Researcher: The target is a MaoC family dehydratase: MTTIDLSSVDVLAGLAGVEHGPTGWLTLTQDRIDTFAAITEDRQWIHVDPVRAAAGPFGGTIGHGYFTLSLVAHWIYELFPLPDGVTSINYGLNKVRFPAPVPVGSRLRMTATVQSFTPFDDGADAVIRCVIELAGAPKPACVAEPVLRLVRAV

The starting antibody Fv, numbered sequentially along each chain, is: VH: QVQLVQSGAEVRKPGASTKVSCKASGYTFTSSSMHWVRQAPGQGLEWMGIINLFFGKPTYAQKLQGRVTMTRDTSTSTVYMELSSLRSEDTAVYYCARYEYNDGGEPNFRVYWGQGTLVTVSS VL: QSVLTQPSSVSGTPGQRVTISCSGSSSYIEKDGANWYQQLPGTAPKLLIYGKNKRPSGVPDRFSGSKSGTSASLAISGLQSEDEADYYCAAKKDDSNVWVFGGGTKLTVL

A model of the two together, with the target as the first chain:
């Protein structure tokens, strides 16, 4: 874990390019998939119908790509804890890709690398490249570039 | 017409390896996964594993983990199952099998099987 | 030894109804049911029942499936001499794409 220090531009620049993690593993159970499907109302058969999905392209159900992306929020502050007096605003995402599907029962974990800090008067925008690994797979489950707006309290 | 055509019978010595092929035709090769199932003489069916044909990712029966390798070649629409460190109890007919689900006007689930490949392990 | 338990044999006479049980353990059958396969000597298995109780097109309606808790059953009504075969249940382990077969049941038509 590496705390983001907003005390100087030089300290922030030193964080760039260094890979952090990996996190611990998260197992994608069917209960997690069904819960995400229910709250997002995305009940496509490939996610929620194990009988039909057994005949599908993956031999079983898969998780939603957006569930995998949402795990960035679960892990990013584990890897980059914020100091007191700093607020993080989820400002956006740059590029997001889902190179591999995530079959039910798969294990996921994340590494992250700060790509850039763009300072401004009372904070900085951080672009962080997050890679969510799919255990035993040659390709990751997700590669995302969240943009965090970090703001100092006065 | 869906067809799964397997390679011919083999005789192997203990400790050797065998590699059985399963050539698929009559459908989009990557639209489903391929299962492997074996049956020793006079015995029941044993599930060996499944390979995702789009990404080539296999999952194996725990009992066979470390001895079995499943691969595919999308350019030839062929799946392979390799079993190493053969023992006499590996003597069996080996089947590839493909599930199909049709959600047309009348939903239907089918399983297509290869013709089977006898692998005999004898000293 | 399989995690799915079937009787080793059952028998009946033509016209009777027979049932074949398949008892699972935790993580099998309860959520998704079981598939049932018929295997005639020297041939590949044929799917009779999938999910809990569904029949593929072309399978006679005298074959039926059911599920209760962690157990599944195959019922054959109006038993015929051509029904003499081995019957296997199969189930997927929860939270996976891993399957397992039961040990099989030899049905004899007397």
């Amino acid at each position: 874990m590496t705390t983001i220090d907003l005390s100087s531009v030089d300290v922030l620049a030193g964080l760039a390019g260094v890979e952090h993690g990996p996190t611990g593993w998260l197992t994608l159970t069917q209960d997690r998939i069904d819960t995400f499907a229910a709250i997002t109302e995305d009940r496509q058969w490939i996610h929620v119908d194990p009988v039909r999905a057994a005949a599908g392209p993956f031999g079983g159900t898969i998780g939603h790509g957006y569930f995998t992306l949402s795990l960035v929020a679960h892990w990013i502050y584990e890897l980059f804890p914020l100091p007191d007096g700093v607020t993080s605003i989820n400002y956006g995402l740059n590029k997001v890709r889902f190179p591999a599907p995530v079959p039910v029962g798969s294990r996921l974990r994340m590494t992250a690398t700060v790509q850039s800090f763009t300072p401004f008067d009372d904070g900085a925008d951080a672009v962080i490249r997050c890679v969510i690994e799919l255990a035993g797979a040659p390709k990751p489950a997700c590669v995302a570039e969240p943009v965090l707006r970090l703001v100092r309290a006065v | 017409q869906v067809q799964l055509v397997q390679s011919g019978a083999e005789v192997r010595k203990p400790g050797a390896s065998t590699k059985v092929s399963c050539k698929a035709s009559g459908y989009t090769f990557t639209s489903s996964s391929m299962h492997w199932v074996r049956q020793a003489p006079g015995q029941g069916l044993e599930w060996m594993g499944i390979i995702n044909l789009f990404f080539g990712k296999p999952t194996y029966a725990q009992k066979l983990q470390g001895r079995v390798t499943m691969t595919r070649d999308t350019s030839t629409s062929t799946v392979y199952m390799e079993l190493s460190s053969l023992r006499s109890e590996d003597t069996a007919v080996y089947y590839c099998a493909r599930y199909e689900y049709n959600d047309g006007g009348e939903p239907n689930f089918r399983v297509y099987w290869g013709q089977g490949t006898l692998v005999t392990v004898s000293s | 030894q399989s995690v799915l338990t079937q009787p080793s044999s059952v028998s009946g006479t033509p016209g009777q109804r027979v049932t074949i049980s398949c008892s699972g353990s935790s993580s099998y059958i309860e959520k998704d049911g079981a598939n049932w396969y018929q295997q005639l000597p020297g041939t590949a298995p044929k799917l009779l029942i999938y999910g809990k109780n569904k029949r593929p097109s072309g399978v006679p309606d005298r074959f039926s499936g059911s599920k209760s808790g962690t157990s599944a059953s195959l019922a054959i009504s109006g038993l015929q001499s051509e029904d003499e075969a081995d019957y296997y249940c199969a189930a997927k382990k929860d939270d996976s794409n891993v399957w397992v077969f039961g040990g099989g049941t030899k049905l004899t038509v007397l």

Modeller: All structures and outcomes here are computed predictions, with nothing measured in a lab.

Researcher: What does light-chain Asp32 to Asn do to complex formation?

Modeller: It is predicted to disfavour it. This CDR-L1 aspartate only grazes target Pro50, and the mutant has no reliable pose. So faint a contact does not explain the loss.

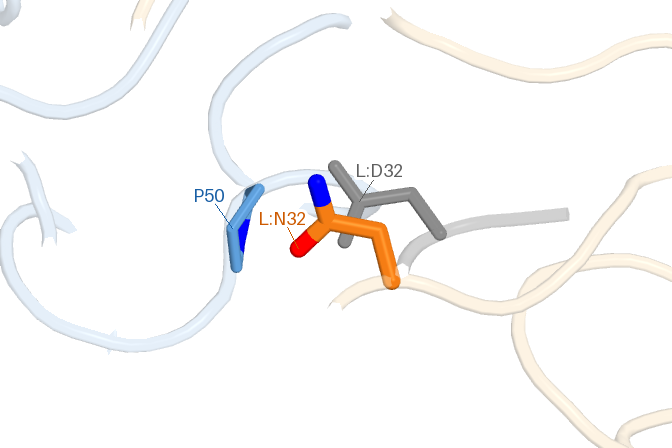
Light-chain Asp32 to Asn beside target Pro50, with the old side chain gray, the new one orange and target residues blue. Each close-up shows one of several predicted models, with close polar atoms joined by dashes; the text goes by what most predictions agree on, which may be fewer bonds.

Researcher: Could heavy-chain Ile50 to Val weaken the interaction?

Modeller: Yes, weakening is predicted. Ile50 in CDR-H2 rests against target Gly59, and the mutant cannot be placed confidently. Valine, one carbon smaller, may not reach that backbone.

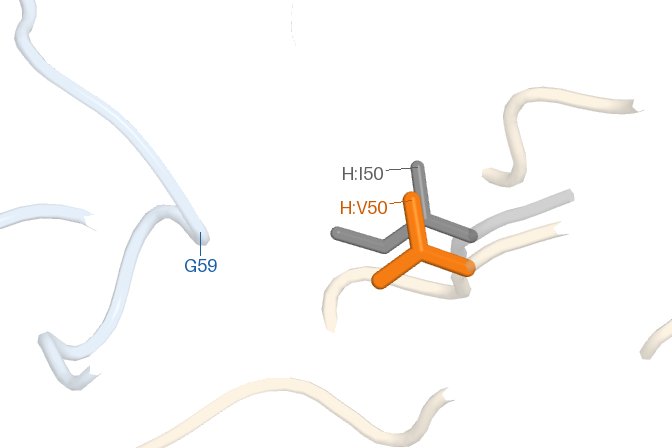
Heavy-chain Ile50 to Val beside target Gly59.

Researcher: Would light-chain Tyr50 to Ser outcompete the baseline, our best design so far?

Modeller: No, it is expected to lose badly. This framework tyrosine lies against target Val51. Serine probably leaves that hydrophobic side chain uncovered, and no convincing complex emerges.

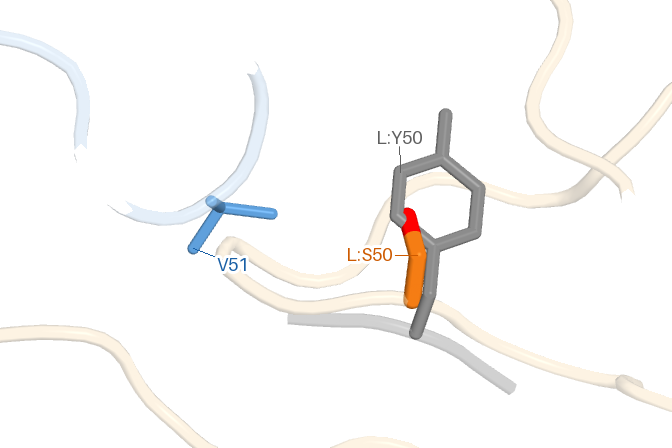
Light-chain Tyr50 to Ser beside target Val51.

Researcher: How does heavy-chain Tyr99 to Met affect complex formation?

Modeller: It is predicted to favour it, and the mutant becomes the baseline. Either CDR-H3 side chain contacts target Ala54 and Ala55. Flexible methionine may fit their small methyl groups better than a rigid ring does.

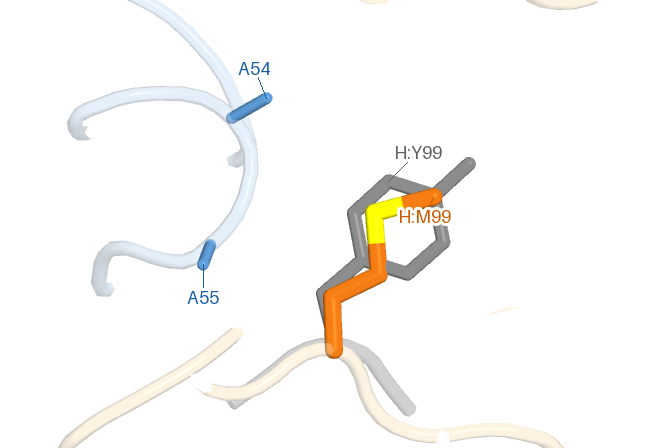
Heavy-chain Tyr99 to Met beside target Ala54 and Ala55.

Researcher: Could light-chain Asn97 to Arg weaken binding?

Modeller: Yes, a large loss is predicted. Asn97 in CDR-L3 skims target Phe58, Gly59 and Gly60, and the mutant's placement is uncertain. Arginine may be hard to accommodate in this baseline.

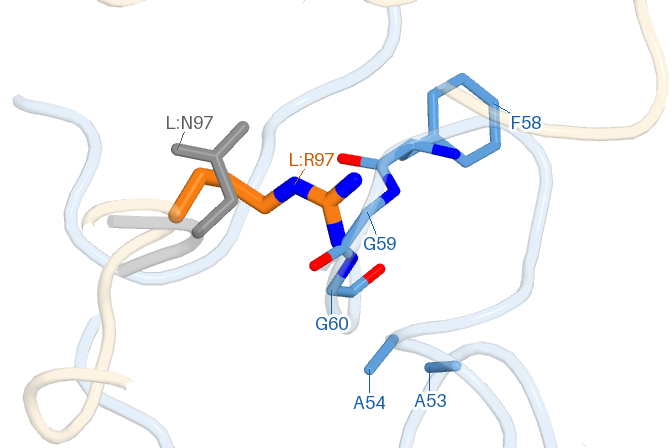
Light-chain Asn97 to Arg, overlaid on the earlier pose near target Phe58, Gly59 and Gly60.

Researcher: Would heavy-chain Ser33 to Arg, Lys57 to Arg and Glu100 to Leu beat the baseline?

Modeller: No, they are expected to fall far behind. Ser33 in CDR-H1 hydrogen-bonds to the target backbone at Gly56, Pro57 and Gly59, while the other two make marginal contact. No dependable pose remains. Crowding at heavy-chain position 33 is plausible, but that substitution is not isolated.

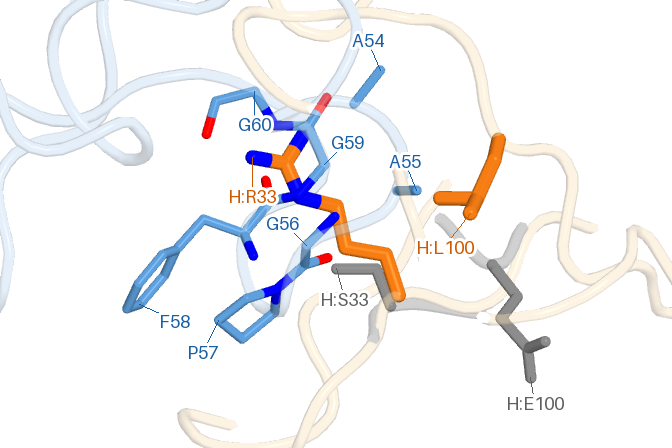
Heavy-chain Ser33 to Arg and Glu100 to Leu, overlaid on the earlier pose near target Ala54 through Gly60.

Researcher: What is predicted for heavy-chain Phe55 to Trp, Glu100 to Phe and Tyr101 to Glu?

Modeller: Complex formation is predicted to be strongly disfavoured. Heavy-chain Phe55 meets target Phe58 and Pro101, Tyr101 lies against target Arg52, and Glu100 brushes target Ala55. Disturbing either aromatic contact could hurt, but without a reliable mutant structure the cause stays open.

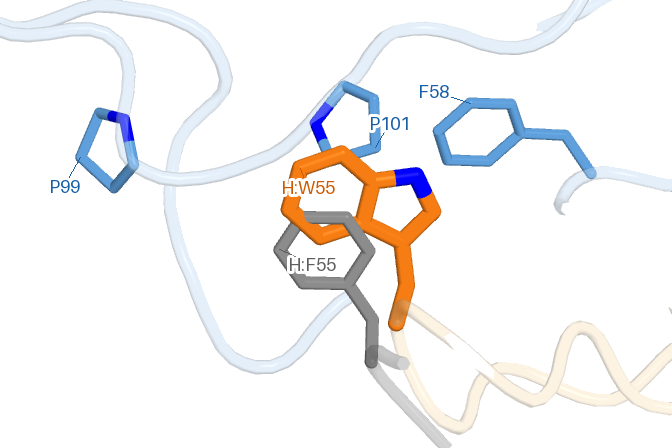
Heavy-chain Phe55 to Trp, overlaid on the earlier pose near target Phe58, Pro99 and Pro101.

Researcher: Could light-chain Asp32 to Asn together with Asn97 to Arg weaken the interaction?

Modeller: Yes, severe weakening is expected. In this baseline, Asp32 rests on target Pro50 and Asn97 skims target Phe58 through Gly60. Like each substitution alone, the pair gives no trustworthy pose.

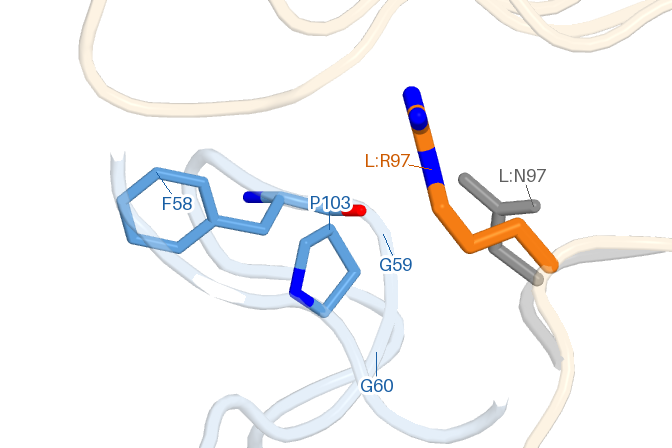
Light-chain Asn97 to Arg, overlaid on the earlier pose near target Phe58 through Gly60 and Pro103.

Researcher: Would heavy-chain Gly56 to Tyr and Pro107 to Gly, with light-chain Asp32 to Asn, outcompete the baseline?

Modeller: Yes, they are predicted to, and all three carry forward. Where glycine made no steady contact, Tyr56 in CDR-H2 reaches target Gly136, Ala137 and Pro138. Heavy-chain Phe54 gains target Pro57 and Phe58, and its neighbour Phe55 gains target Pro103, although heavy-chain Ser33 and Asn52 lose hydrogen bonds to the target backbone.

Heavy-chain position 107 has no steady contact either way, and light-chain Asn32 keeps target Pro50. The wider aromatic packing may explain the gain, but no single substitution can be credited.

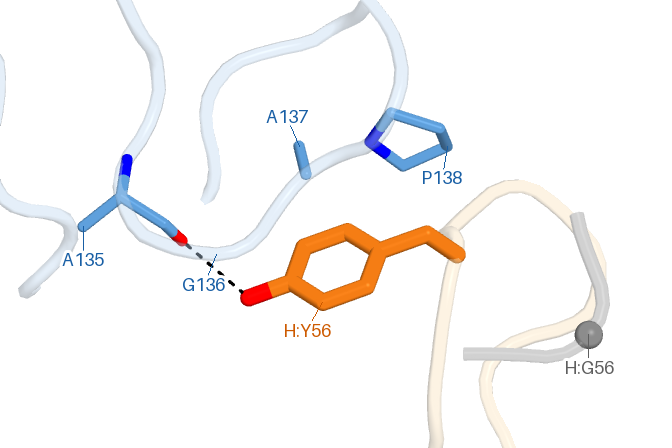
Heavy-chain Gly56 to Tyr near target Ala135 through Pro138, with the old binder overlaid on the new pose.

Researcher: How do heavy-chain Tyr101 to Trp and light-chain Asn97 to Arg affect complex formation?

Modeller: They are predicted to favour it, and both join the baseline. Trp101 keeps the contact with target Arg52, offering a broader ring. Arg97 settles against target Gly59, Gly60 and Pro103, where asparagine only skimmed the surface. Heavy-chain Ser33 regains its hydrogen bond to target Pro57, and light-chain Lys92 replaces heavy-chain Met99 against target Ala54.

Since this arginine hurt earlier, its effect seems to depend on its surroundings, perhaps the previous substitutions or the accompanying tryptophan.

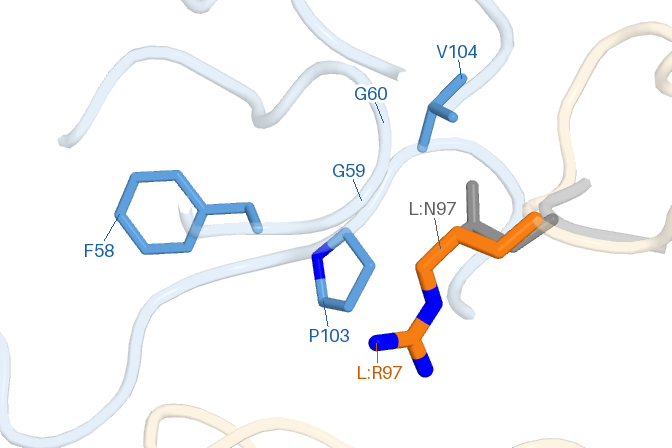
Light-chain Asn97 to Arg beside target Gly59, Gly60 and Pro103.

Researcher: Could heavy-chain Phe55 to Leu with light-chain Ser96 to Pro weaken binding?

Modeller: Yes, predicted binding drops sharply. Phe55 sits against target Phe58, Pro101 and Pro103, while Ser96 grazes target Val104. The mutant has no settled placement. Leucine may lose ring packing, or proline may distort CDR-L3.

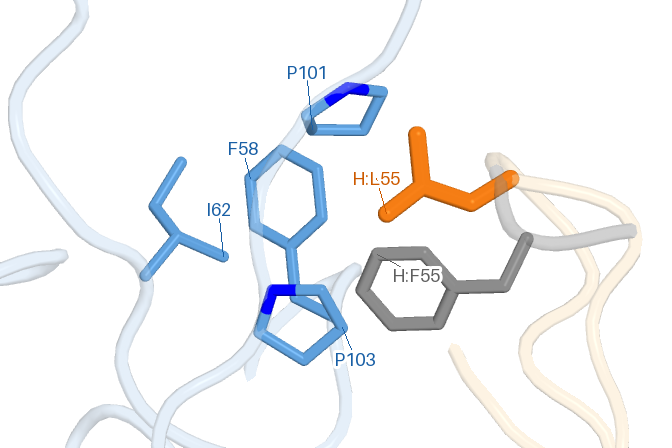
Heavy-chain Phe55 to Leu, overlaid on the earlier pose near target Phe58, Pro101 and Pro103.

Researcher: Would light-chain Ser96 to Gln beat the baseline?

Modeller: No, it is expected to lose. Glutamine gives up serine's faint contact with target Val104, and light-chain Lys92 leaves target Ala54, though heavy-chain Asn52 gains target Pro57 and Phe58. The longer side chain may shift the loop.

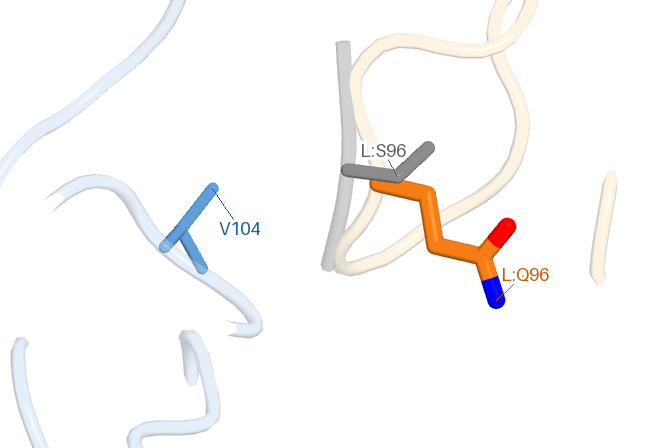
Light-chain Ser96 to Gln near target Val104.

Researcher: What is predicted for heavy-chain Ile50 to Val with light-chain Asp95 to Tyr and Arg97 to Leu?

Modeller: Complex formation is predicted to be heavily disfavoured. Asp95 contacts target Thr29 and Val104 and hydrogen-bonds to the backbone of target Gln30. Arg97 covers target Gly59, Gly60 and Pro103, while Ile50 now only brushes target Gly59. No credible pose results, possibly because both polar CDR-L3 side chains are replaced.

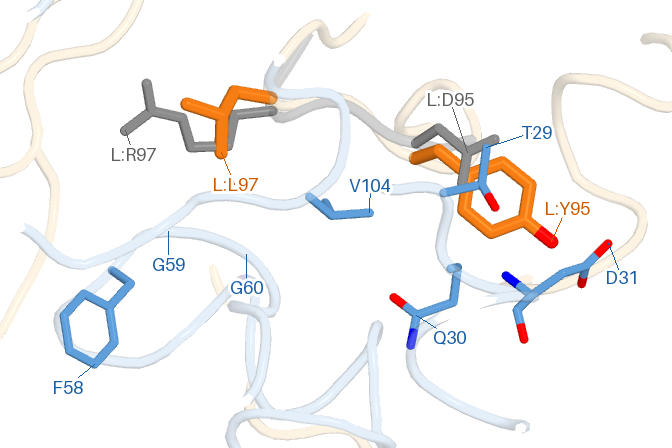
Light-chain Asp95 to Tyr and Arg97 to Leu, overlaid on the earlier pose near target Thr29, Gln30, Gly59 and Gly60.

Researcher: Could heavy-chain Ser31 to Gln and Phe54 to Arg, with light-chain Ser96 to Asp, weaken the interaction?

Modeller: Yes, it is modelled as much weaker. Arg54 only grazes target Pro57 and Phe58, where phenylalanine packed, and the other two positions remain marginal. Heavy-chain Tyr56 loses target Pro138 and light-chain Lys92 loses target Ala54, while heavy-chain Asn52 gains a hydrogen bond. Lost aromatic packing is a plausible cause, though not an isolated one.

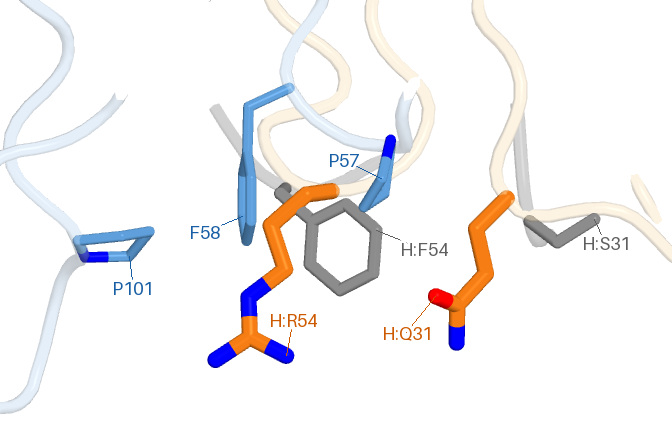
Heavy-chain Ser31 to Gln and Phe54 to Arg near target Pro57, Phe58 and Pro101.

Researcher: Would heavy-chain Ser31 to Gln and Trp101 to Arg, with light-chain Gly51 to Val, outcompete the baseline?

Modeller: No, they are predicted to lose by a wide margin. Trp101 lies against target Arg52, so arginine there could bring charge repulsion. Ser31 and Gly51 lightly touch target Pro57 and Val51 respectively, and added bulk might also matter. The mutant's pose is too uncertain to say.

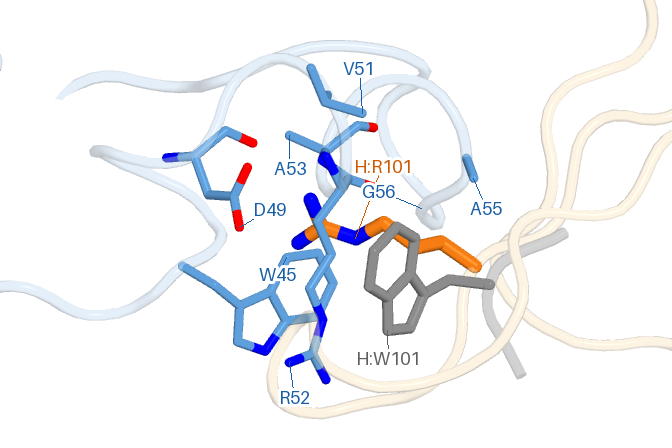
Heavy-chain Trp101 to Arg, overlaid on the earlier pose near target Val51 and Arg52.

Researcher: What do heavy-chain Ser33 to Gly and light-chain Asp95 to Leu do to complex formation?

Modeller: They are predicted to disfavour it strongly. The original residues hydrogen-bond to the target backbone at Pro57 and Gln30 respectively. Neither replacement offers a side-chain hydrogen bond, which may be why no convincing complex appears.

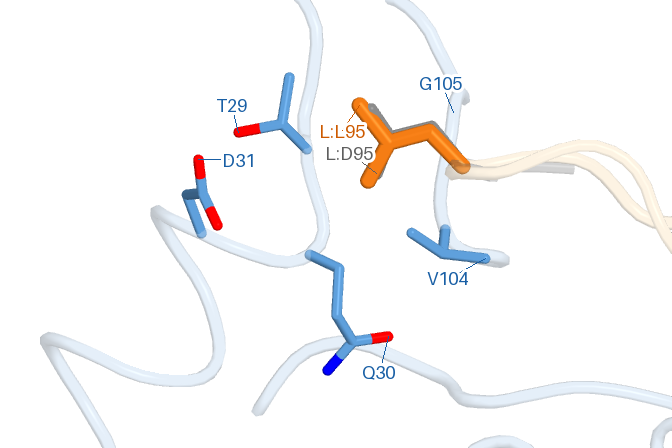
Light-chain Asp95 to Leu, overlaid on the earlier pose near target Thr29, Gln30 and Val104.

Researcher: Could heavy-chain Trp101 to Tyr and Asp103 to Glu, with light-chain Arg97 to Asn, weaken binding?

Modeller: Yes, weaker binding is expected. Tyr101 still contacts target Arg52, and Glu103 keeps the salt bridge to it while adding packing. Asn97, however, only skims the target's glycine loop, and heavy-chain Met99 replaces light-chain Lys92 at target Ala54. Undoing an earlier favourable pair may explain the loss, leaving glutamate's own effect unknown.

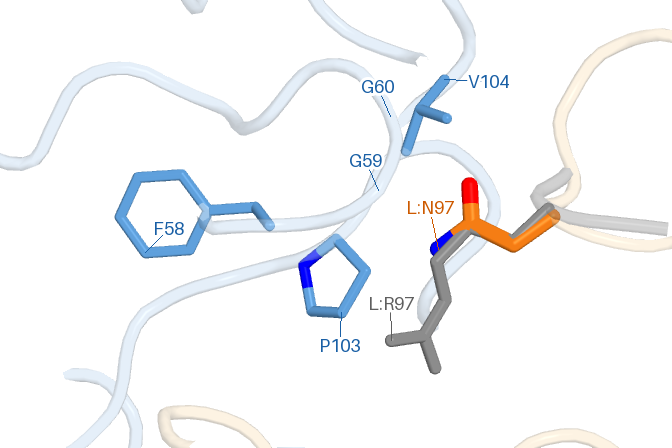
Light-chain Arg97 to Asn near target Gly59, Gly60 and Pro103.

Researcher: Which design is best overall?

Modeller: The one carrying heavy-chain Tyr56, Met99, Trp101 and Gly107 with light-chain Asn32 and Arg97. It is predicted to be far better than the start, with a confidently modelled interface: VH: QVQLVQSGAEVRKPGASTKVSCKASGYTFTSSSMHWVRQAPGQGLEWMGIINLFFYKPTYAQKLQGRVTMTRDTSTSTVYMELSSLRSEDTAVYYCARMEWNDGGEGNFRVYWGQGTLVTVSS VL: QSVLTQPSSVSGTPGQRVTISCSGSSSYIEKNGANWYQQLPGTAPKLLIYGKNKRPSGVPDRFSGSKSGTSASLAISGLQSEDEADYYCAAKKDDSRVWVFGGGTKLTVL

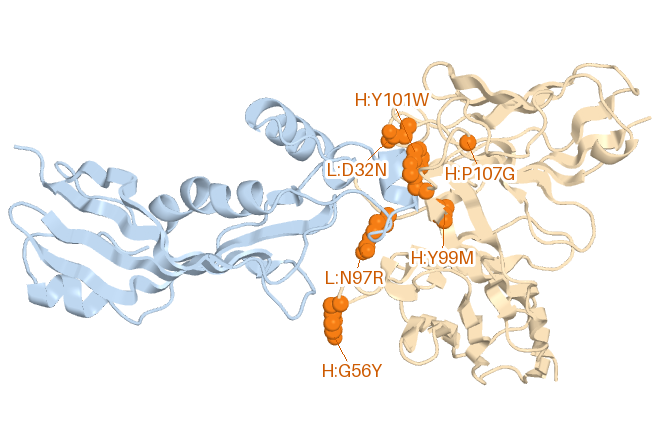
The final complex, with the target pale blue, the binder pale orange and side chains that differ from the start as orange spheres.

Researcher: What does this target want from a binder?

Modeller: The predictions favour aromatic rings at heavy-chain positions 54 to 56, against the target loops bearing Pro57, Phe58, Pro101, Pro103 and Pro138. Along the target helix, they favour light-chain Tyr50 on Val51, heavy-chain Met99 and Phe109 on Ala55, and heavy-chain Trp101 plus acidic Asp103 at Arg52.

Small polar heavy-chain Ser33 and light-chain Asp95 hydrogen-bond to the target backbone, and light-chain Lys31 pairs with target Asp31. Light-chain Arg97 suits the target's glycine loop, but only in the later setting.

The predictions argue against shrinking position 50 in either chain or putting glutamine at light-chain position 96. Less directly, since those substitutions come in groups, they also discourage replacing the contacting rings with charged residues, or the backbone-binding side chains with bulky ones.